The starting design was a 126-residue nanobody (VHH) directed at a DUF2190 domain-containing protein from Pseudomonadota. Modelling could not place it on the target with confidence. All structures and binding changes described here were computed, not measured in the lab.

Target: MSNPGLTKTRTASGAIAARRIVKFTANDGEVAQASAATDKLMGISTIVSAASGNRSEHVEEGIALCEFGGVTAPGDPVTSDANGKAILAAPAAGTRMRIIGFSTEVTADGVIAGVKLAPGFMTTPAA

Starting nanobody: QVQLVESGGGLVQPGGSLRLSCAASGSTLSFLKSGWYRQAPGKQRELVAHIYRNGIANYADSVKGRFTISRDNAKNTVYLQMNSLKPEDTAVYYCNEPGFYYEGYYSGSYEFESSWGQGTQVTVSS

Co-folded model of the target and the binder:
Amino acid sequence: MSNPGLTKTRTASGAIAARRIVKFTANDGEVAQASAATDKLMGISTIVSAASGNRSEHVEEGIALCEFGGVTAPGDPVTSDANGKAILAAPAAGTRMRIIGFSTEVTADGVIAGVKLAPGFMTTPAA
Amino acid sequence: QVQLVESGGGLVQPGGSLRLSCAASGSTLSFLKSGWYRQAPGKQRELVAHIYRNGIANYADSVKGRFTISRDNAKNTVYLQMNSLKPEDTAVYYCNEPGFYYEGYYSGSYEFESSWGQGTQVTVSS
């Protein structure tokens, strides 16, 4: 069962685990597992993992399930940790951070939960 | 509308300690972060400290090592432990849930609203 308007495939650069945040690379047609909040976050992989060089299926619009690396509440902005897991976006005061979207649920480390995909930036007030 | 109510202010001698509390009411404590600001007479309001839901905290340089922000999610309460107080810490202290600004790649921009408490006076007598 697929939804072509919400899910895309690209060539994996490196291994991509299931339910992880993914990023653009420098190369056309590629996707990689995200490893930092500074990555060009763009989607979330599905239940199917991908080895390097294989096709990766990922969700780019709507609500996607993601493994979380920590506590969030519904509406919290989320970004990527080092393992492509969703964590609370917590930039230092006055700084800008990339986010993948917003948490839809109460989460904890290791929980798989929904992310409302809204790739973009957040900025907090200066000190 | 969320109401933030500060308590724990008062008069203290230099070198003393106070613990401020901020209780949220009227809405869920699903806030991204919470903070403390202060305003001395004739000065602009300045950030003292903020803490995210996940426990990450940031401090103004002037209070690092002396003040500690913490939160108790079960009680919907944020605390500011103030040690080694100095006369220059004298101010009205405000609890705040600062907003943030979001810029989407595909959607428009969105600003999350700030909420402010009424303030509690801290006076450190020299």

Residues are numbered sequentially along each chain, not by an antibody scheme. Every mutation was made in the nanobody, on the best design so far, called the template.

## Round 1: K33R and G104R

The K33R/G104R variant should bind less tightly than the template. It kept a positive charge in CDR1 and added another in CDR3, in place of a flexible glycine. Neither design had a dependable pose, so no contact explains the decline.

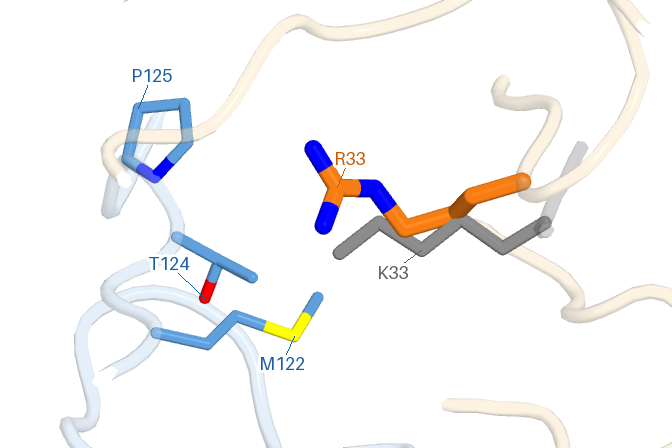
K33R near target M122, T124 and P125, with the old side chain gray, the new one orange and target residues blue. Throughout, dashed lines are the polar contacts of just the one model drawn; some don't hold up in repeat predictions, and the text doesn't count them.

## Round 2: Y52F

The predicted effect of Y52F was neutral for binding. It removed a hydroxyl from CDR2 but kept the aromatic ring. F52 found no consistent partner on the target, and the template kept its tyrosine.

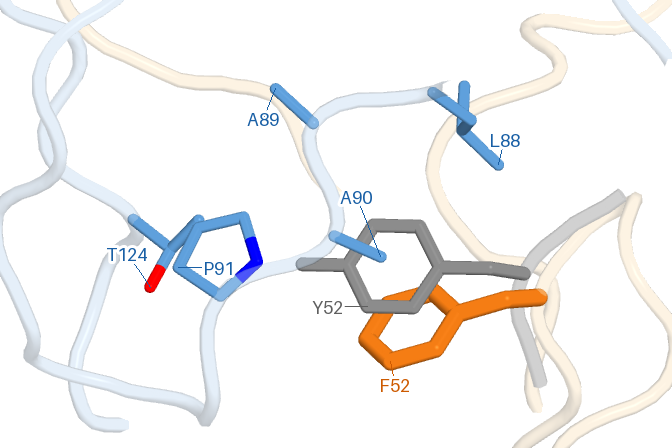
Y52F with target L88, A89, A90, P91 and T124.

## Round 3: G104D

The G104D variant probably binds less strongly, according to the model. Its placement remained uncertain. Both charged replacements of G104 had now appeared in poorer designs, so CDR3 may have needed glycine's flexibility here.

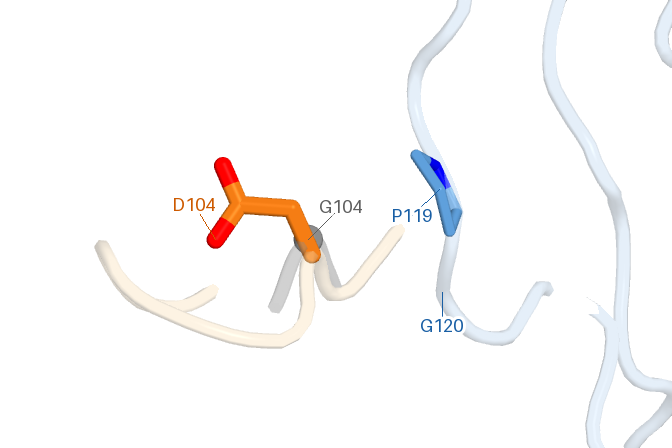
G104D with target P119 and G120.

## Round 4: P98S and Y102R

Put simply, P98S with Y102R was predicted to make the nanobody stick less tightly. CDR3 gave up a rigid proline and traded an aromatic ring for a charge. Without a reliable pose, the cause remained unclear.

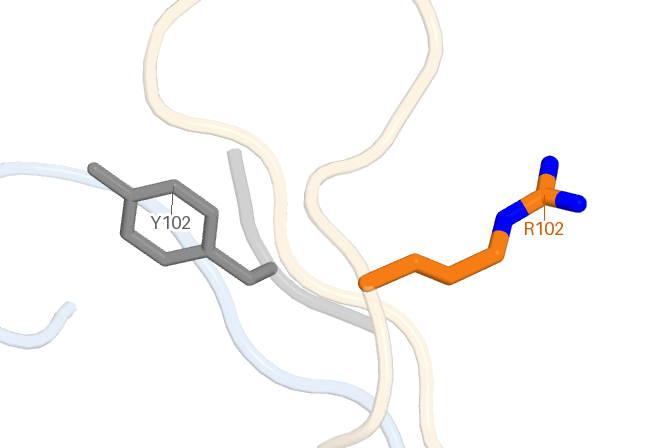
Y102R, with the old binder laid onto the new pose and no target residue close enough to draw.

## Round 5: G99L and Y106W

For G99L with Y106W, the computed outcome was negative for binding. Both enlarged CDR3 side chains, but the added hydrophobic surface did not settle the nanobody on the target. The starting design remained the template.

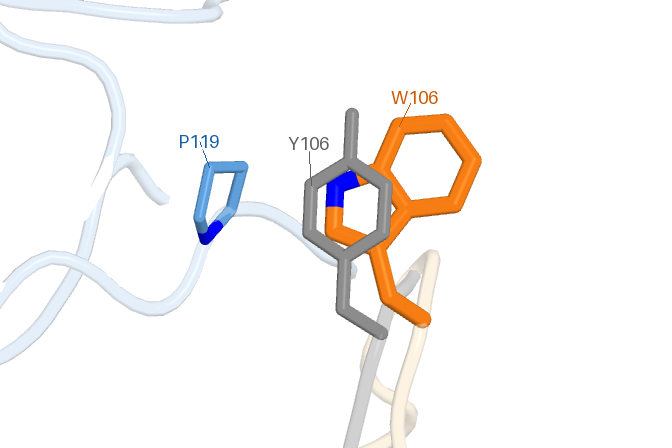
Y106W with target P119.

## Round 6: L32F and Y101R

The L32F/Y101R variant should bind far more tightly than the template. A defined pose emerged, with F32 of CDR1 resting against target P77, L88 and M122, a nonpolar patch well suited to an aromatic ring. In CDR3, R101 formed a backbone-to-backbone hydrogen bond with T123 on a target strand.

That bond does not use the arginine side chain, so it did not show why arginine would help. The gain belonged to the pair, and both mutations entered the template.

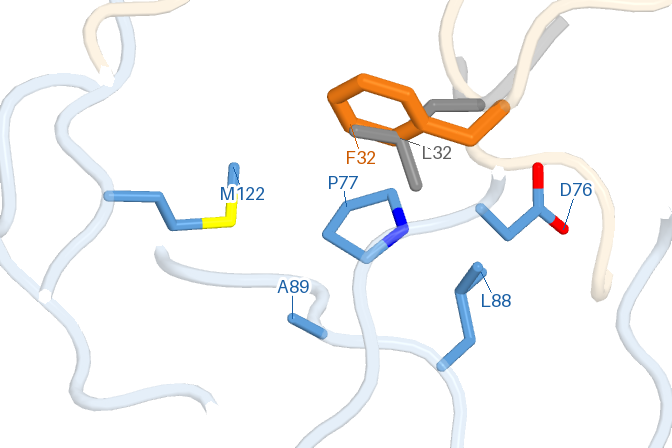
L32F with target D76, P77, L88, A89 and M122.

## Round 7: Y102E

The predicted effect of Y102E was strongly unfavorable. The nanobody's Y102 had lain against target I99, F102 and A118 and hydrogen-bonded to the A118 backbone. With glutamate, the pose became uncertain again. A charged carboxylate was presumably a poor match for this hydrophobic surface.

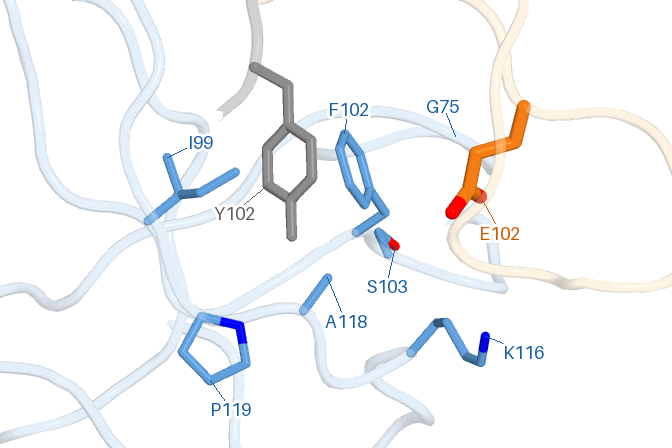
Y102E, laid onto the earlier design's pose, with target residues including I99, F102, K116 and A118.

## Round 8: F32L and R101E

The F32L/R101E variant probably binds much less strongly, by the model's estimate. It removed the ring from the target's P77, L88 and M122 patch and reversed the charge at the position bonded to target T123. The defined pose disappeared, though neither mutation could be blamed individually.

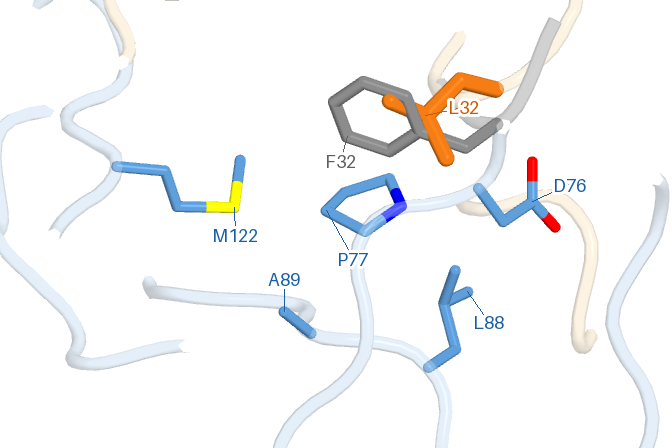
F32L with target D76, P77, L88, A89 and M122.

## Round 9: K33L

In plain terms, K33L was predicted to make the nanobody stick more tightly. In CDR1, K33 had only grazed target T124, whereas L33 settled against it. Leucine plausibly matched the threonine's methyl group while sparing the cost of bringing a charge into the interface. K33L joined the template.

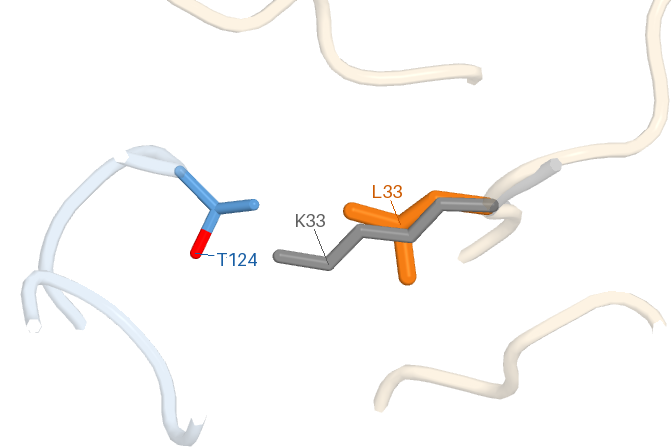
K33L with target T124.

## Round 10: F32V and Y52R

The computed outcome of F32V with Y52R was strongly negative for binding. The small V32 left the target's P77, L88 and M122 patch and met A90 instead. Y52 had covered target L88, A90 and P91 and hydrogen-bonded to the P91 backbone; R52 bonded to the A90 backbone and touched A92.

The nanobody's L33 also lost target T124, and its R53 moved from target T72 and A73 to L88. The new contacts apparently could not replace the broad packing of the aromatic rings.

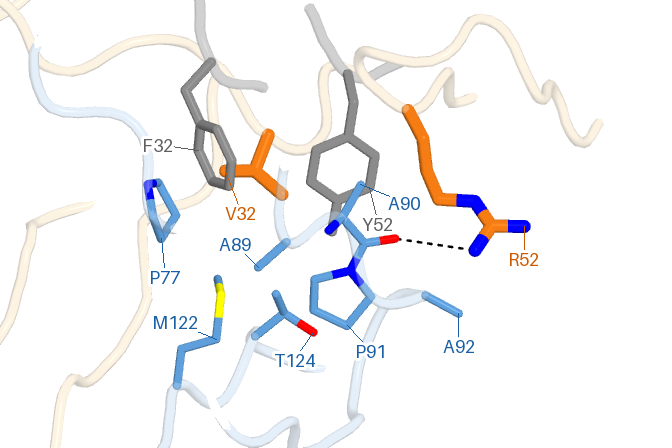
Y52R and F32V with target residues including P77, A90, P91, A92 and M122.

## Round 11: F32L and Y110H

The F32L/Y110H variant should bind less tightly than the template. L32 still reached target P77 and L88 but not M122. The nanobody's R53 also lost target T72, and its F100 lost T124. Position 110 in CDR3 had no lasting contact in either form, so the smaller side chain at 32 was the likelier cause.

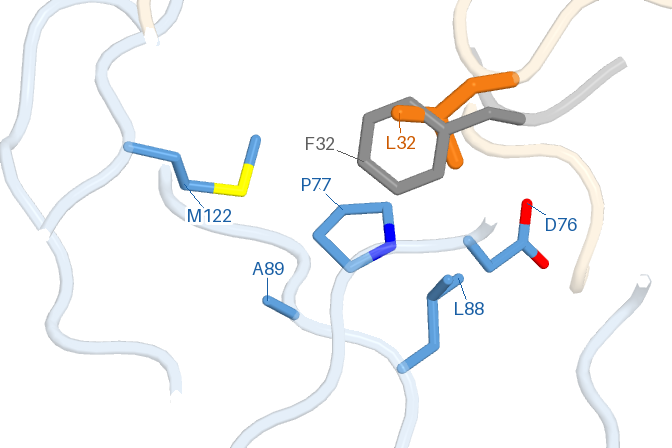
F32L with target D76, P77, L88, A89 and M122.

## Round 12: P98Q

P98Q had a neutral predicted effect. Glutamine leaned on target P125 as proline had, suggesting that this CDR3 contact did not require the proline ring. The template was unchanged.

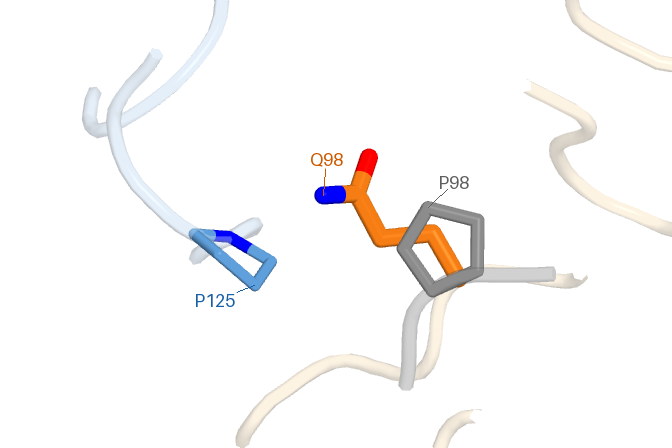
P98Q with target P125.

## Round 13: Y102L and E103L

The Y102L/E103L variant probably binds about as strongly as the template in the model. L102 kept contact with target F102 but lost I99, A118 and the hydrogen bond. L103 exchanged glutamate's salt bridge to target R96 for packing against R96 and F121, while preserving the backbone bond to F121.

Elsewhere, the nanobody's Y52 gained a hydrogen bond to target T124, while its F100 lost T124 and its Y105 lost P119. Gains and losses may have cancelled, and the pair was not kept. Unlike glutamate, leucine at 102 preserved some hydrophobic contact.

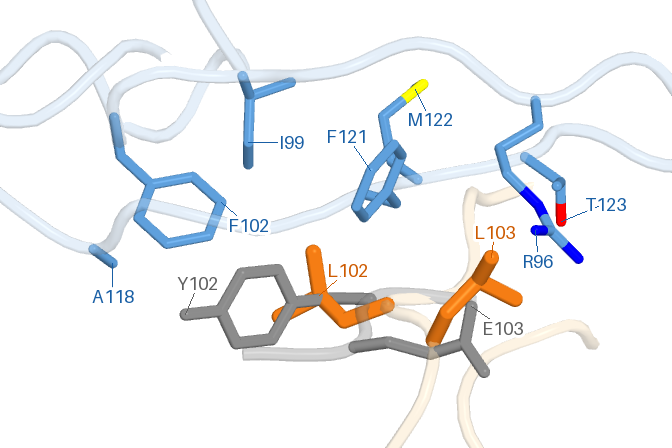
Y102L and E103L with target residues including R96, I99, F102, A118 and F121.

## Round 14: L33F and R53M

Simply put, L33F with R53M was predicted to loosen binding greatly. The bulkier F33 only brushed target T124. In CDR2, R53 had lain along target T72 and A73 and formed a salt bridge with D76; the uncharged M53 retained just A73.

The nanobody's F32 also lost target L88, and its F100 lost P77 and T124. The missing salt bridge and a poorer fit at 33 could both have contributed.

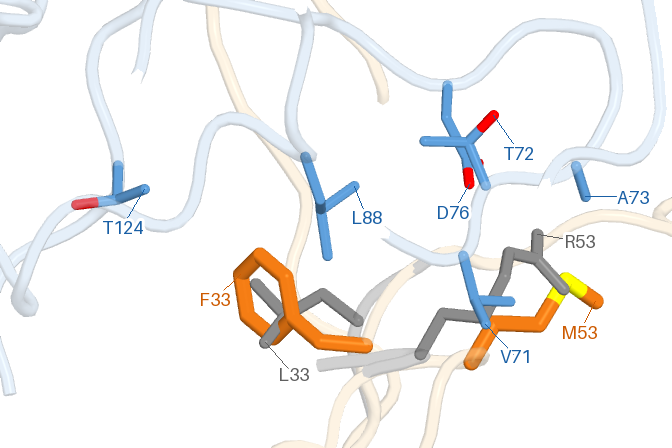
R53M and L33F with target V71, T72, A73, D76, L88 and T124.

## Round 15: N54Y

For N54Y, the computed outcome was strongly negative. N54 in CDR2 had touched target L88, whereas tyrosine lay against V71 and T72. The neighboring R53 lost its own contact with target T72, suggesting that the large ring competed for its space.

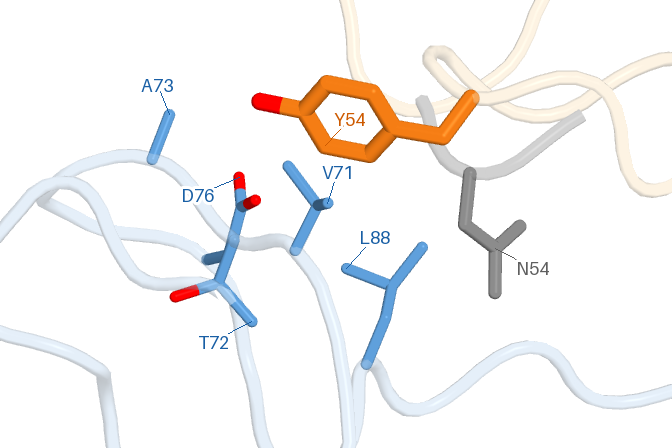
N54Y with target V71, T72, A73, D76 and L88.

## Round 16: Y105S and E111K

The Y105S/E111K variant should bind more tightly than the template. Y105 had rested on target P119 and G120, with a backbone-to-backbone hydrogen bond to P119; S105 merely skimmed A118 and P119. Position 111 had no persistent target contact before or after, and the nanobody's F100 lost target T124.

The contacts did not explain this gain, which might reflect a change in CDR3 shape or charge. Both mutations were carried forward.

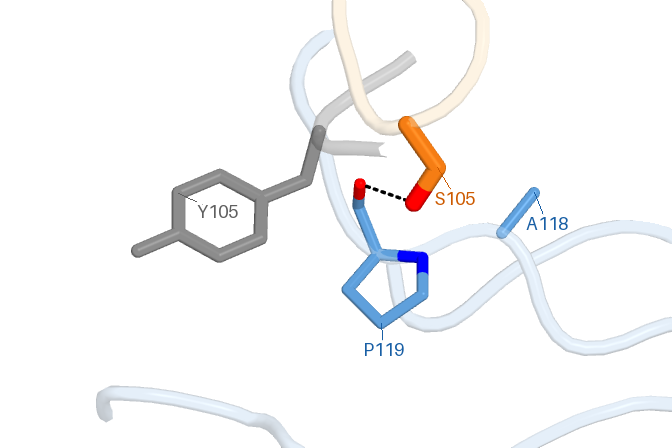
Y105S, with the old binder laid onto the new pose, near target A118 and P119.

## Round 17: P98Q and G99D

The predicted effect of P98Q with G99D was strongly unfavorable. Q98 still met target P125, but D99 lost glycine's light contact with T124 and P125, and the pose shifted. The nanobody's F112 gained target M122 and P125, while R101 lost its backbone bond to T123, Y102 lost I99 and R53 lost T72.

P98Q alone had been neutral on an earlier template, making G99D the likelier cause. There may have been little room for a charged side chain there.

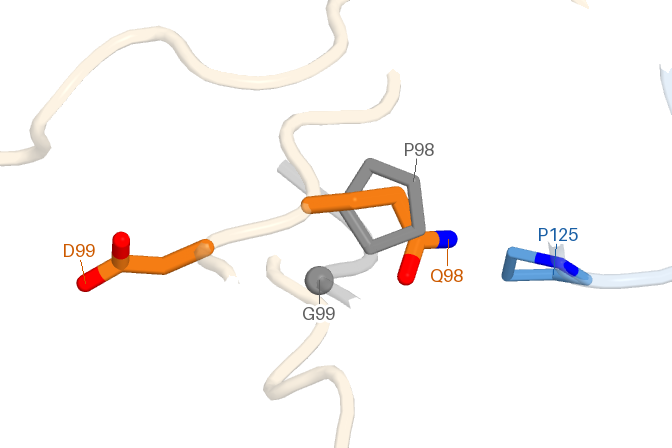
P98Q and G99D with target P125.

## What the predictions favor

The best design came from round 16 and carried L32F, K33L, Y101R, Y105S and E111K. It was predicted to bind far better than the start, with moderate confidence in the interface.

Final nanobody: QVQLVESGGGLVQPGGSLRLSCAASGSTLSFFLSGWYRQAPGKQRELVAHIYRNGIANYADSVKGRFTISRDNAKNTVYLQMNSLKPEDTAVYYCNEPGFRYEGSYSGSYKFESSWGQGTQVTVSS

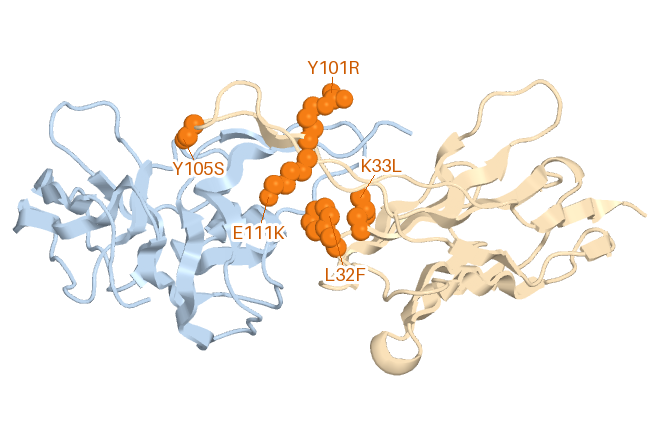
The final complex, with the target pale blue, the binder pale orange and side chains that differ from the start as orange spheres.

The predictions favor broad coverage of this target's nonpolar surface. The nanobody's F32 and F100 shared target P77 and M122, and its Y52 covered L88, A90 and P91. Position 102 suited a hydrophobic side chain facing target F102, and position 33 suited leucine beside target T124.

Polar contacts completed the modelled interface: R53 paired with target D76, Y106 hydrogen-bonded to target K116, and the backbones of nanobody residues 101 and 103 bonded to target T123 and F121. The predictions argue for keeping glycine at 99 and 104, and against a smaller side chain at 32, a bulky ring at 54 or a charge at 102.